Mutational study of a minibinder against a YtxH domain-containing protein

The target was the YtxH domain-containing protein of a Gemmatimonadales bacterium.

Target sequence: MRSRGITFVGGVAFGAVAGWLLAQKRLVSHRRDLFSARPLRRLAALGFLAGQDGVETVRLLRDYLAWERQPVLRRRAETIVRRMEATLR

Starting binder sequence: SKLEELKEALAKLLKKMKEKNPGNENFSEENIKDALEFVDQGYFDNVPDLFEVLGIKELKEEKEKILKVLEEIKQ

A model of the two together, with the target as the first chain:
């Protein structure tokens, strides 16, 4: 088997894959952190989710609101949900 | 850099709160680390929420310094 010089193509593919993996790690990390015992991890997750769209994000935040008791975090989540529901309909 | 100034000011504020409230887990080393990571992630508009979540109701001069550096970053 003769090796071809595909380093240029490999470099571009590596950059795109690395970017995608970092985005997936951020998404998974923030979804996990939404229900963390650490309040600032929950706040960061809300900051991330505020930039997301879709029915799944609204449903997730409503499940979160059923669980969350901290008034500041609740108020932040409610603002996000209200804004998202307005854009869905 | 302005980001490093923000992080230094925030760390200083939180360490003062920890010293004043040694049994309060809001100011644990873990939460201080989480607060600095929060800023590193770029959630600048949520820094006032951070103060409220942690229950920081004092050290107004230190909070104002942080907010001033934050405004300079947003410029």
């Amino acid at each position: 088997m003769r090796s071809r010089g595909i380093t240029f193509v490999g470099g571009v593919a590596f950059g795109a894959v690395a970017g995608w993996l970092l985005a997936q790690k951020r998404l998974v990390s923030h979804r996990r952190d939404l229900f963390s015992a650490r309040p600032l991890r929950r706040l960061a997750a809300l900051g991330f989710l505020a930039g997301q769209d879709g029915v799944e994000t609204v449903r997730l935040l409503r499940d979160y609101l059923a669980w969350e008791r901290q008034p500041v975090l609740r108020r932040r989540a409610e603002t996000i949900v209200r804004r998202m529901e307005a854009t869905l309909r | 850099s302005k980001l490093e100034e923000l992080k230094e000011a925030l760390a200083k504020l939180l360490k003062k709160m920890k010293e004043k409230n040694p049994g309060n887990e809001n100011f644990s080393e873990e939460n201080i680390k989480d607060a600095l990571e929060f800023v590193d992630q770029g959630y600048f508009d949520n820094v006032p929420d951070l103060f409220e979540v942690l229950g920081i109701k004092e050290l107004k001069e230190e909070k104002e310094k942080i907010l001033k550096v934050l405004e300079e970053i947003k410029q």

All structures and binding outcomes here are predictions from a modeled interface, not measurements.

The first candidate carried D34S, in binder helix 2, and its predicted binding was reduced. D34 had formed salt bridges with target R38 and R41 while resting against L40. Serine touched target L43 instead, and the binder adopted a different pose. The carboxylate probably helped to position the binder by pairing with the arginines, which a short, neutral side chain could not do. The starting design remained the parent sequence, the best design so far and the basis for the next candidate.

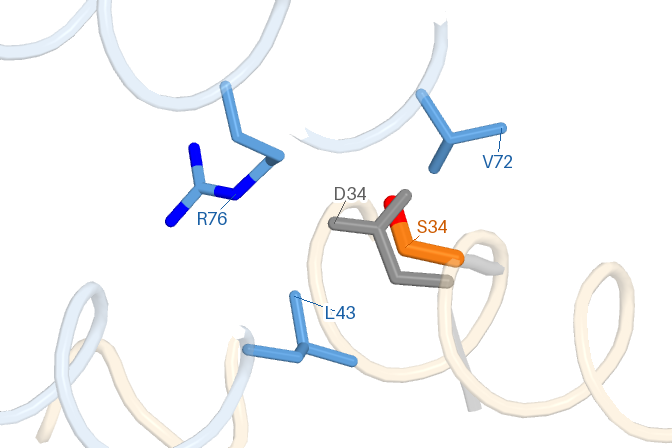
D34S, with the old binder laid onto the new pose: the old side chain is gray, the new one orange, and target L43, V72 and R76 blue. Only one of the repeated predictions is pictured each time, with dashes for its possible hydrogen bonds; some don't hold up in repeat predictions, and the text doesn't count them.

V53L, in binder helix 3, left predicted binding essentially unchanged. Valine lay against a hydrophobic patch formed by target P39, L40, V72 and L73. The longer leucine kept these neighbors and also reached L43 and Q70, but the wider contact brought no clear benefit, and the candidate was set aside.

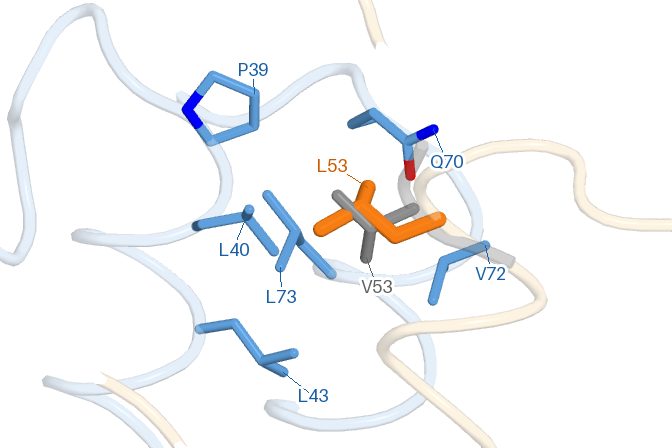
V53L among target P39, L40, L43, Q70, V72 and L73.

With E52Y, at the adjacent binder position, predicted affinity was lower. Glutamate had leaned on target V72 and formed a salt bridge with R75. Tyrosine cannot supply that negative charge, a plausible cause of the decline, although the variant could not be placed reliably enough to assign new contacts.

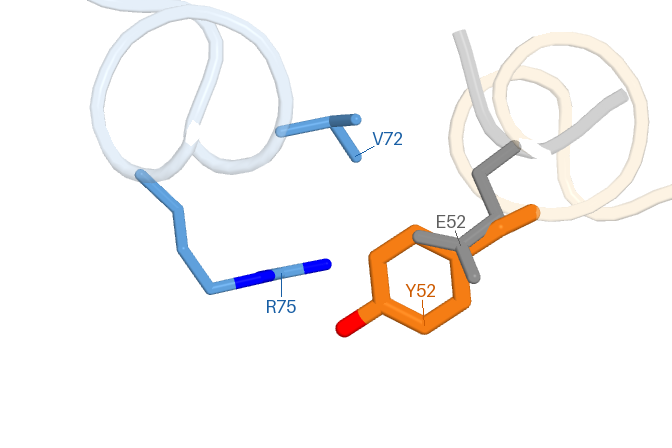
E52Y laid onto the parent's pose, beside target V72 and R75.

The mutation N46V, also in helix 3, made no appreciable difference to predicted binding. Asparagine only grazed target L43, G47 and R76, whereas valine settled against them. Elsewhere, binder E30 lost contact with target R38, which may have offset the closer fit. The parent sequence was retained.

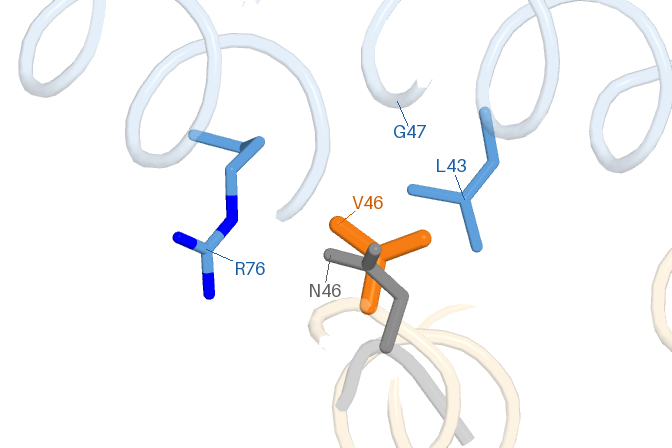
N46V with target L43, G47 and R76.

Next came N31L in helix 2, which reduced predicted binding. Leucine turned a glancing contact with target L40 into firmer packing. Such a hydrophobic pairing would ordinarily seem favorable, and the contacts did not explain the result.

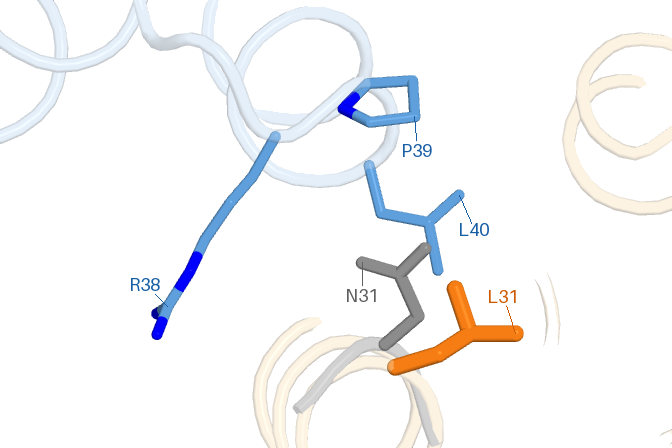
N31L near target R38, P39 and L40.

For L54F, in helix 3, predicted affinity was much lower. Binder L54 had rested on target L40, and the variant yielded no dependable bound arrangement. A rigid aromatic ring may have been too bulky for a space that suited leucine.

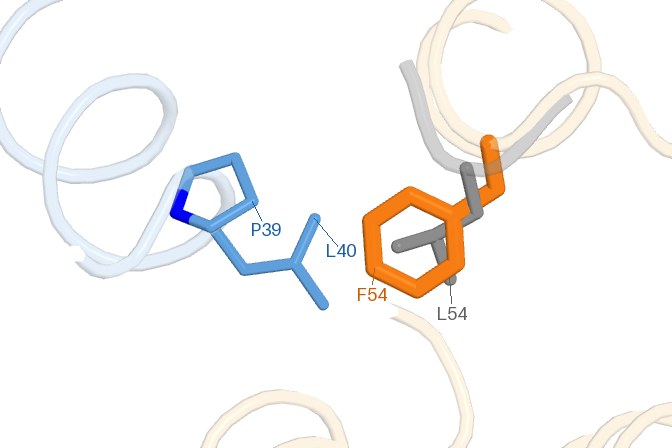
L54F superimposed on the parent's pose, with target P39 and L40.

The following candidate, E52I, sharply reduced predicted binding. Its placement on the target was also uncertain. Isoleucine might in principle have preserved the nonpolar contact with target V72 but, like tyrosine, could not form a salt bridge with R75. The two substitutions together suggested that hydrophobic surface was no substitute for the charge of binder E52.

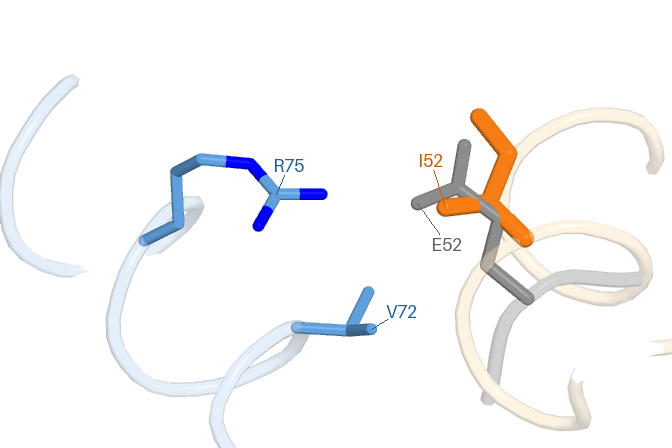
E52I laid onto the parent's pose, next to target V72 and R75.

F38I in helix 2 was then combined with V53L, and predicted binding improved. Isoleucine retained the phenylalanine's contacts with target L43 and A44 and added L40. Binder L53 gave up target L40 but reached L43 and Q70 while keeping P39, V72 and L73. Around them, binder N31 closed onto target L40 and binder N46 hydrogen-bonded to the backbone of target L43, while binder E30 and L50 drew away from R38 and L40, respectively.

Because V53L alone had been neutral, the gain appeared to require F38I, either by itself or in concert with the leucine. The two aliphatic side chains may have fitted better around target L43. This candidate became the parent sequence.

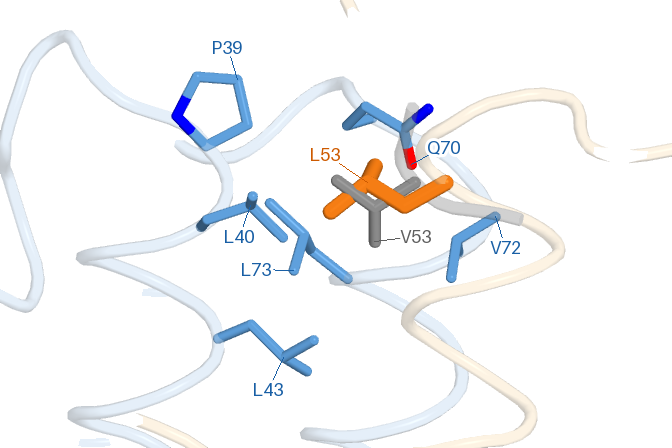
V53L in the double mutant, with target P39, L40, L43, Q70, V72 and L73.

L70V, in binder helix 4, gave higher predicted affinity. Neither leucine nor valine made a persistent contact with the target, although a backbone hydrogen bond appeared between binder D45 and target R76. The smaller side chain may have adjusted the packing of the binder's own helices, but the contacts offered no direct explanation. The mutation was carried forward.

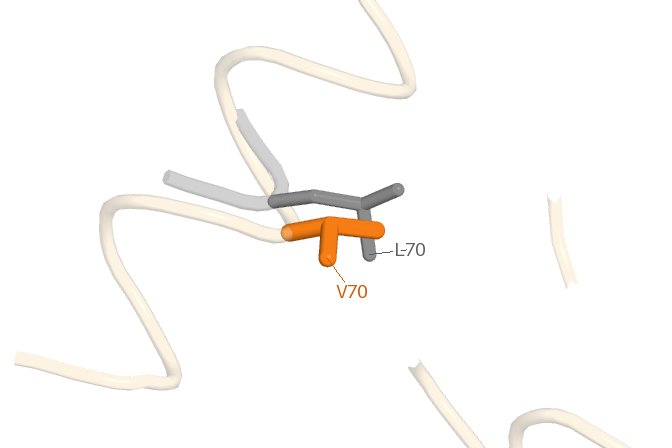
L70V, with no target residue close enough to be drawn.

Pairing E30H in helix 2 with L54W in helix 3 greatly reduced predicted binding. Histidine, like glutamate, only brushed target R38, and tryptophan still lay on L40. Binder L50 regained target L40, but binder N31 lost it, L53 separated from target L43, and D49 lost a salt bridge to target R75. Crowding by the large ring would agree with the result for L54F, though the two mutations were not tested apart.

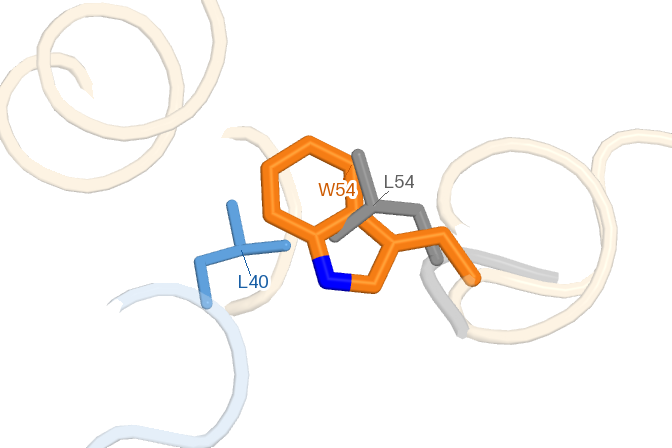
L54W beside target L40.

A candidate combining the reversion I38F with N46E had lower predicted affinity. Phenylalanine touched target L43 and A44, as isoleucine did in the parent. Glutamate stayed against target L43 but exchanged the asparagine's hydrogen bond to that backbone for a salt bridge with R76. The pose shifted, binder D45 and D49 lost their polar links to target R76, and binder Q41 lost its hydrogen bond to target R26. The new carboxylate may have competed with the arginine's existing partners, but the reversion could also have contributed.

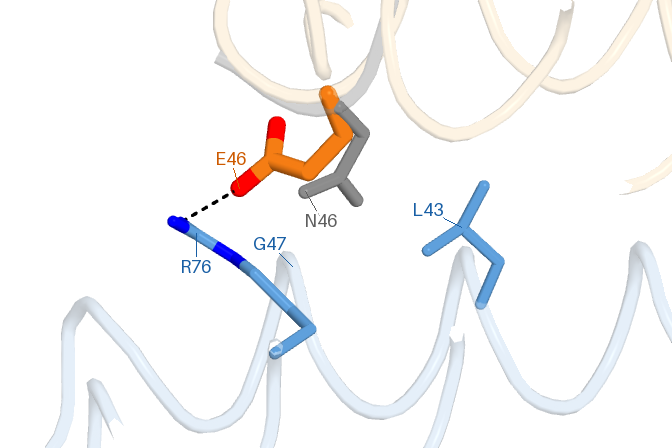
N46E in the double mutant, with target L43, G47 and R76.

Predicted binding was about the same after Y43F, in the loop between binder helices 2 and 3. The ring still covered target A44, G47 and F48, but the hydrogen bonds to R26 and H30 and the packing against H30 disappeared. Binder Q41 switched its hydrogen bond from target R26 to H30, and binder D45 lost its link to target R76. The hydroxyl thus seemed dispensable, perhaps because Q41 partly compensated. The parent sequence kept its tyrosine.

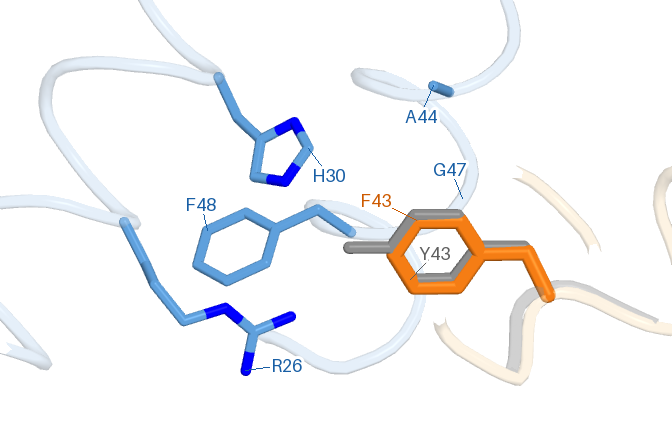
Y43F with target R26, H30, A44, G47 and F48.

N31F lowered predicted affinity. In this parent, the asparagine sat against target L40, whereas phenylalanine merely skimmed P39 and L40. Binder E30 gained a salt bridge with target R38, but the bond between binder D45 and target R76 was lost. Taken with N31L, the result suggested that this position preferred a small polar residue to a larger hydrophobic one.

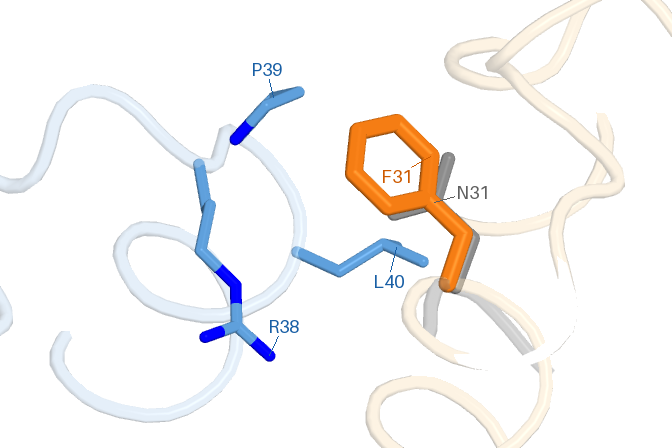
N31F near target R38, P39 and L40.

Introduced alone, N46E left predicted affinity roughly level. The binder nevertheless took a different pose, in which residue 46 left target L43, lay against R38 and L40, and hydrogen-bonded to the L40 backbone. A similar outcome therefore concealed a different interface. The comparison hinted that I38F had contributed to the earlier decline, with the caveat that the poses differed. N46E was not adopted.

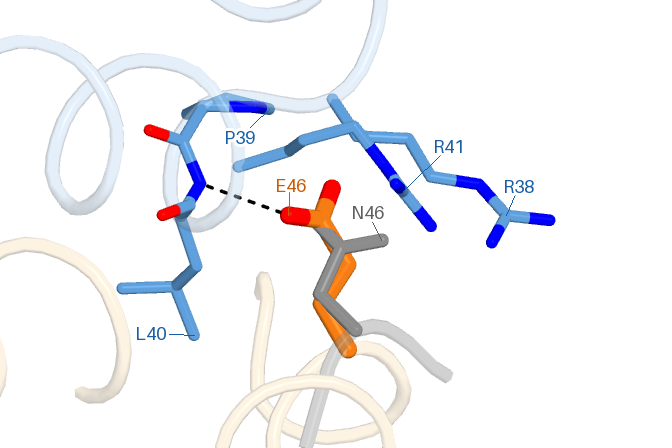
N46E, with the old binder laid onto the new pose, beside target R38, P39, L40 and R41.

When N46V was made in the current parent sequence, predicted binding improved. Valine gave up the hydrogen bond to the backbone of target L43 but nestled against both L43 and R76, whose long side chain offers nonpolar surface as well as charge. Binder D49 also gained packing against target R76, and binder Q41 added a backbone hydrogen bond with target R26. The same mutation had been neutral in the starting design, so its value apparently depended on the changes adopted since. It joined the parent sequence.

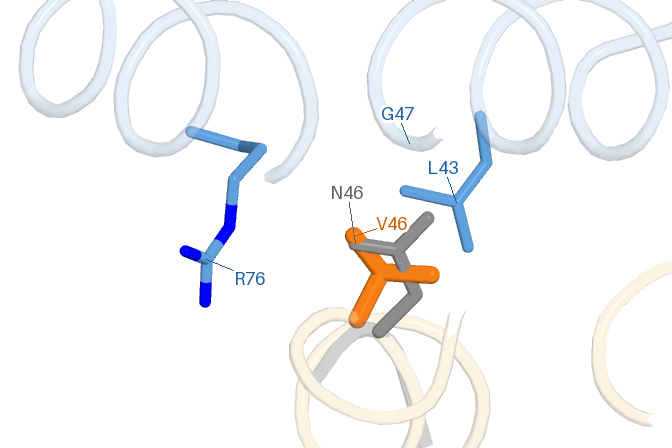
N46V alongside target L43, G47 and R76.

V46A and L53V together shortened two side chains in helix 3, and predicted affinity was lower. Alanine kept target L43 but no longer reached R76, while valine at position 53 traded target L43 and Q70 for L40. Binder I38 picked up target L40 as N31 lost it, and the backbone bond between binder Q41 and target R26 disappeared. Reduced reach was a likely cause, although neither mutation could be singled out.

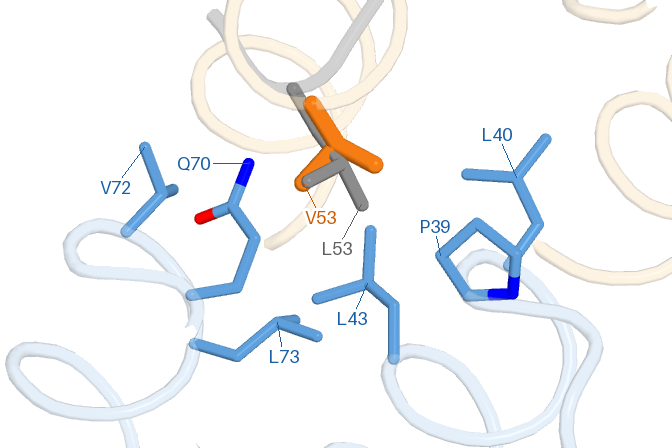
L53V among target P39, L40, L43, Q70, V72 and L73.

With D45W and D49R, both in helix 3, predicted binding was strongly reduced. Tryptophan lay on target G47, and the backbone hydrogen bond from position 45 to R76 was gone. Binder R49 still touched target L43 and R76 but replaced a salt bridge with a pairing of like charges. Binder V46 lost target R76 and Q41 lost a hydrogen bond to target R26, despite gains elsewhere that included a salt bridge between binder E37 and target R41. Removing acidic groups beside an arginine-rich surface was probably costly, though the effects of charge and bulk could not be separated. Neither mutation was kept.

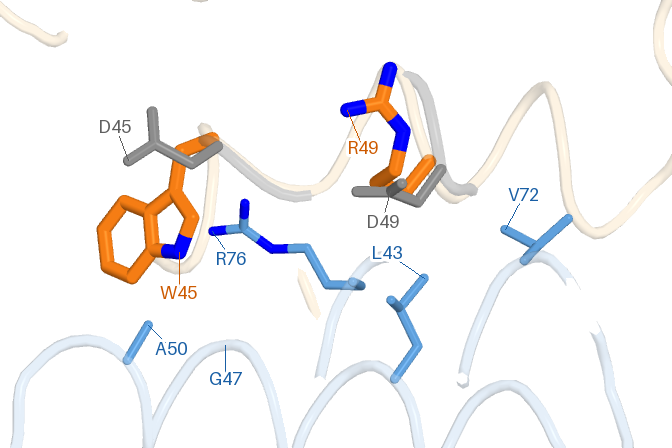
D45W and D49R with target L43, G47, A50, V72 and R76.

The best design carried F38I, N46V, V53L and L70V. Its predicted affinity was much higher than that of the starting binder, and its interface was modeled with confidence.

Final binder sequence: SKLEELKEALAKLLKKMKEKNPGNENFSEENIKDALEIVDQGYFDVVPDLFELLGIKELKEEKEKILKVVEEIKQ

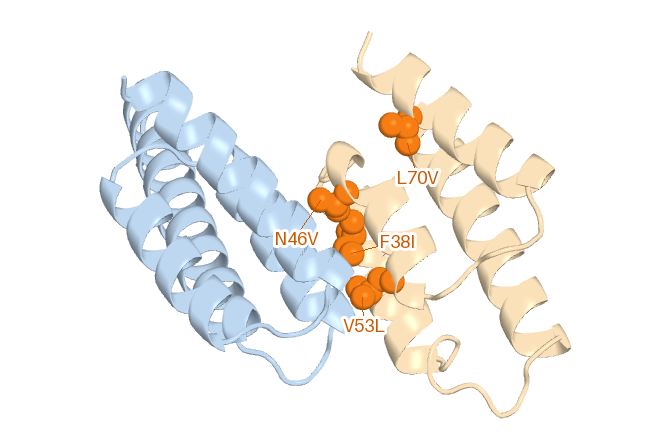
The final complex, with the target pale blue, the binder pale orange, and the side chains that differ from the start as orange spheres.

For this target, the predictions favored medium-sized aliphatic side chains over the hydrophobic surface and acidic ones at the surrounding arginines. Binder I38, V46 and L53 converged on target L43, with L53 extending to P39, V72 and L73, while binder L50, L54 and the small polar N31 covered target L40. Binder D34 paired with target R38 and R41, E52 with target R75, and D49 with target R76, which D45 also engaged through a backbone hydrogen bond. An aromatic ring at binder position 43, either tyrosine or phenylalanine, lay over target A44, G47 and F48, with binder Q41 bonding to target R26 nearby. Away from the interface, valine was preferred to leucine at binder position 70.

The predictions disfavored removing the binder's carboxylates at 34 or 52, placing aromatic bulk at 54, and putting larger hydrophobic residues at 31. They also went against shortening 46 and 53 together and against replacing the aspartates at 45 and 49 with a bulky and a basic residue. Added contact alone was a poor guide to predicted affinity, and a mutation that was neutral in one parent sequence could be favorable in another.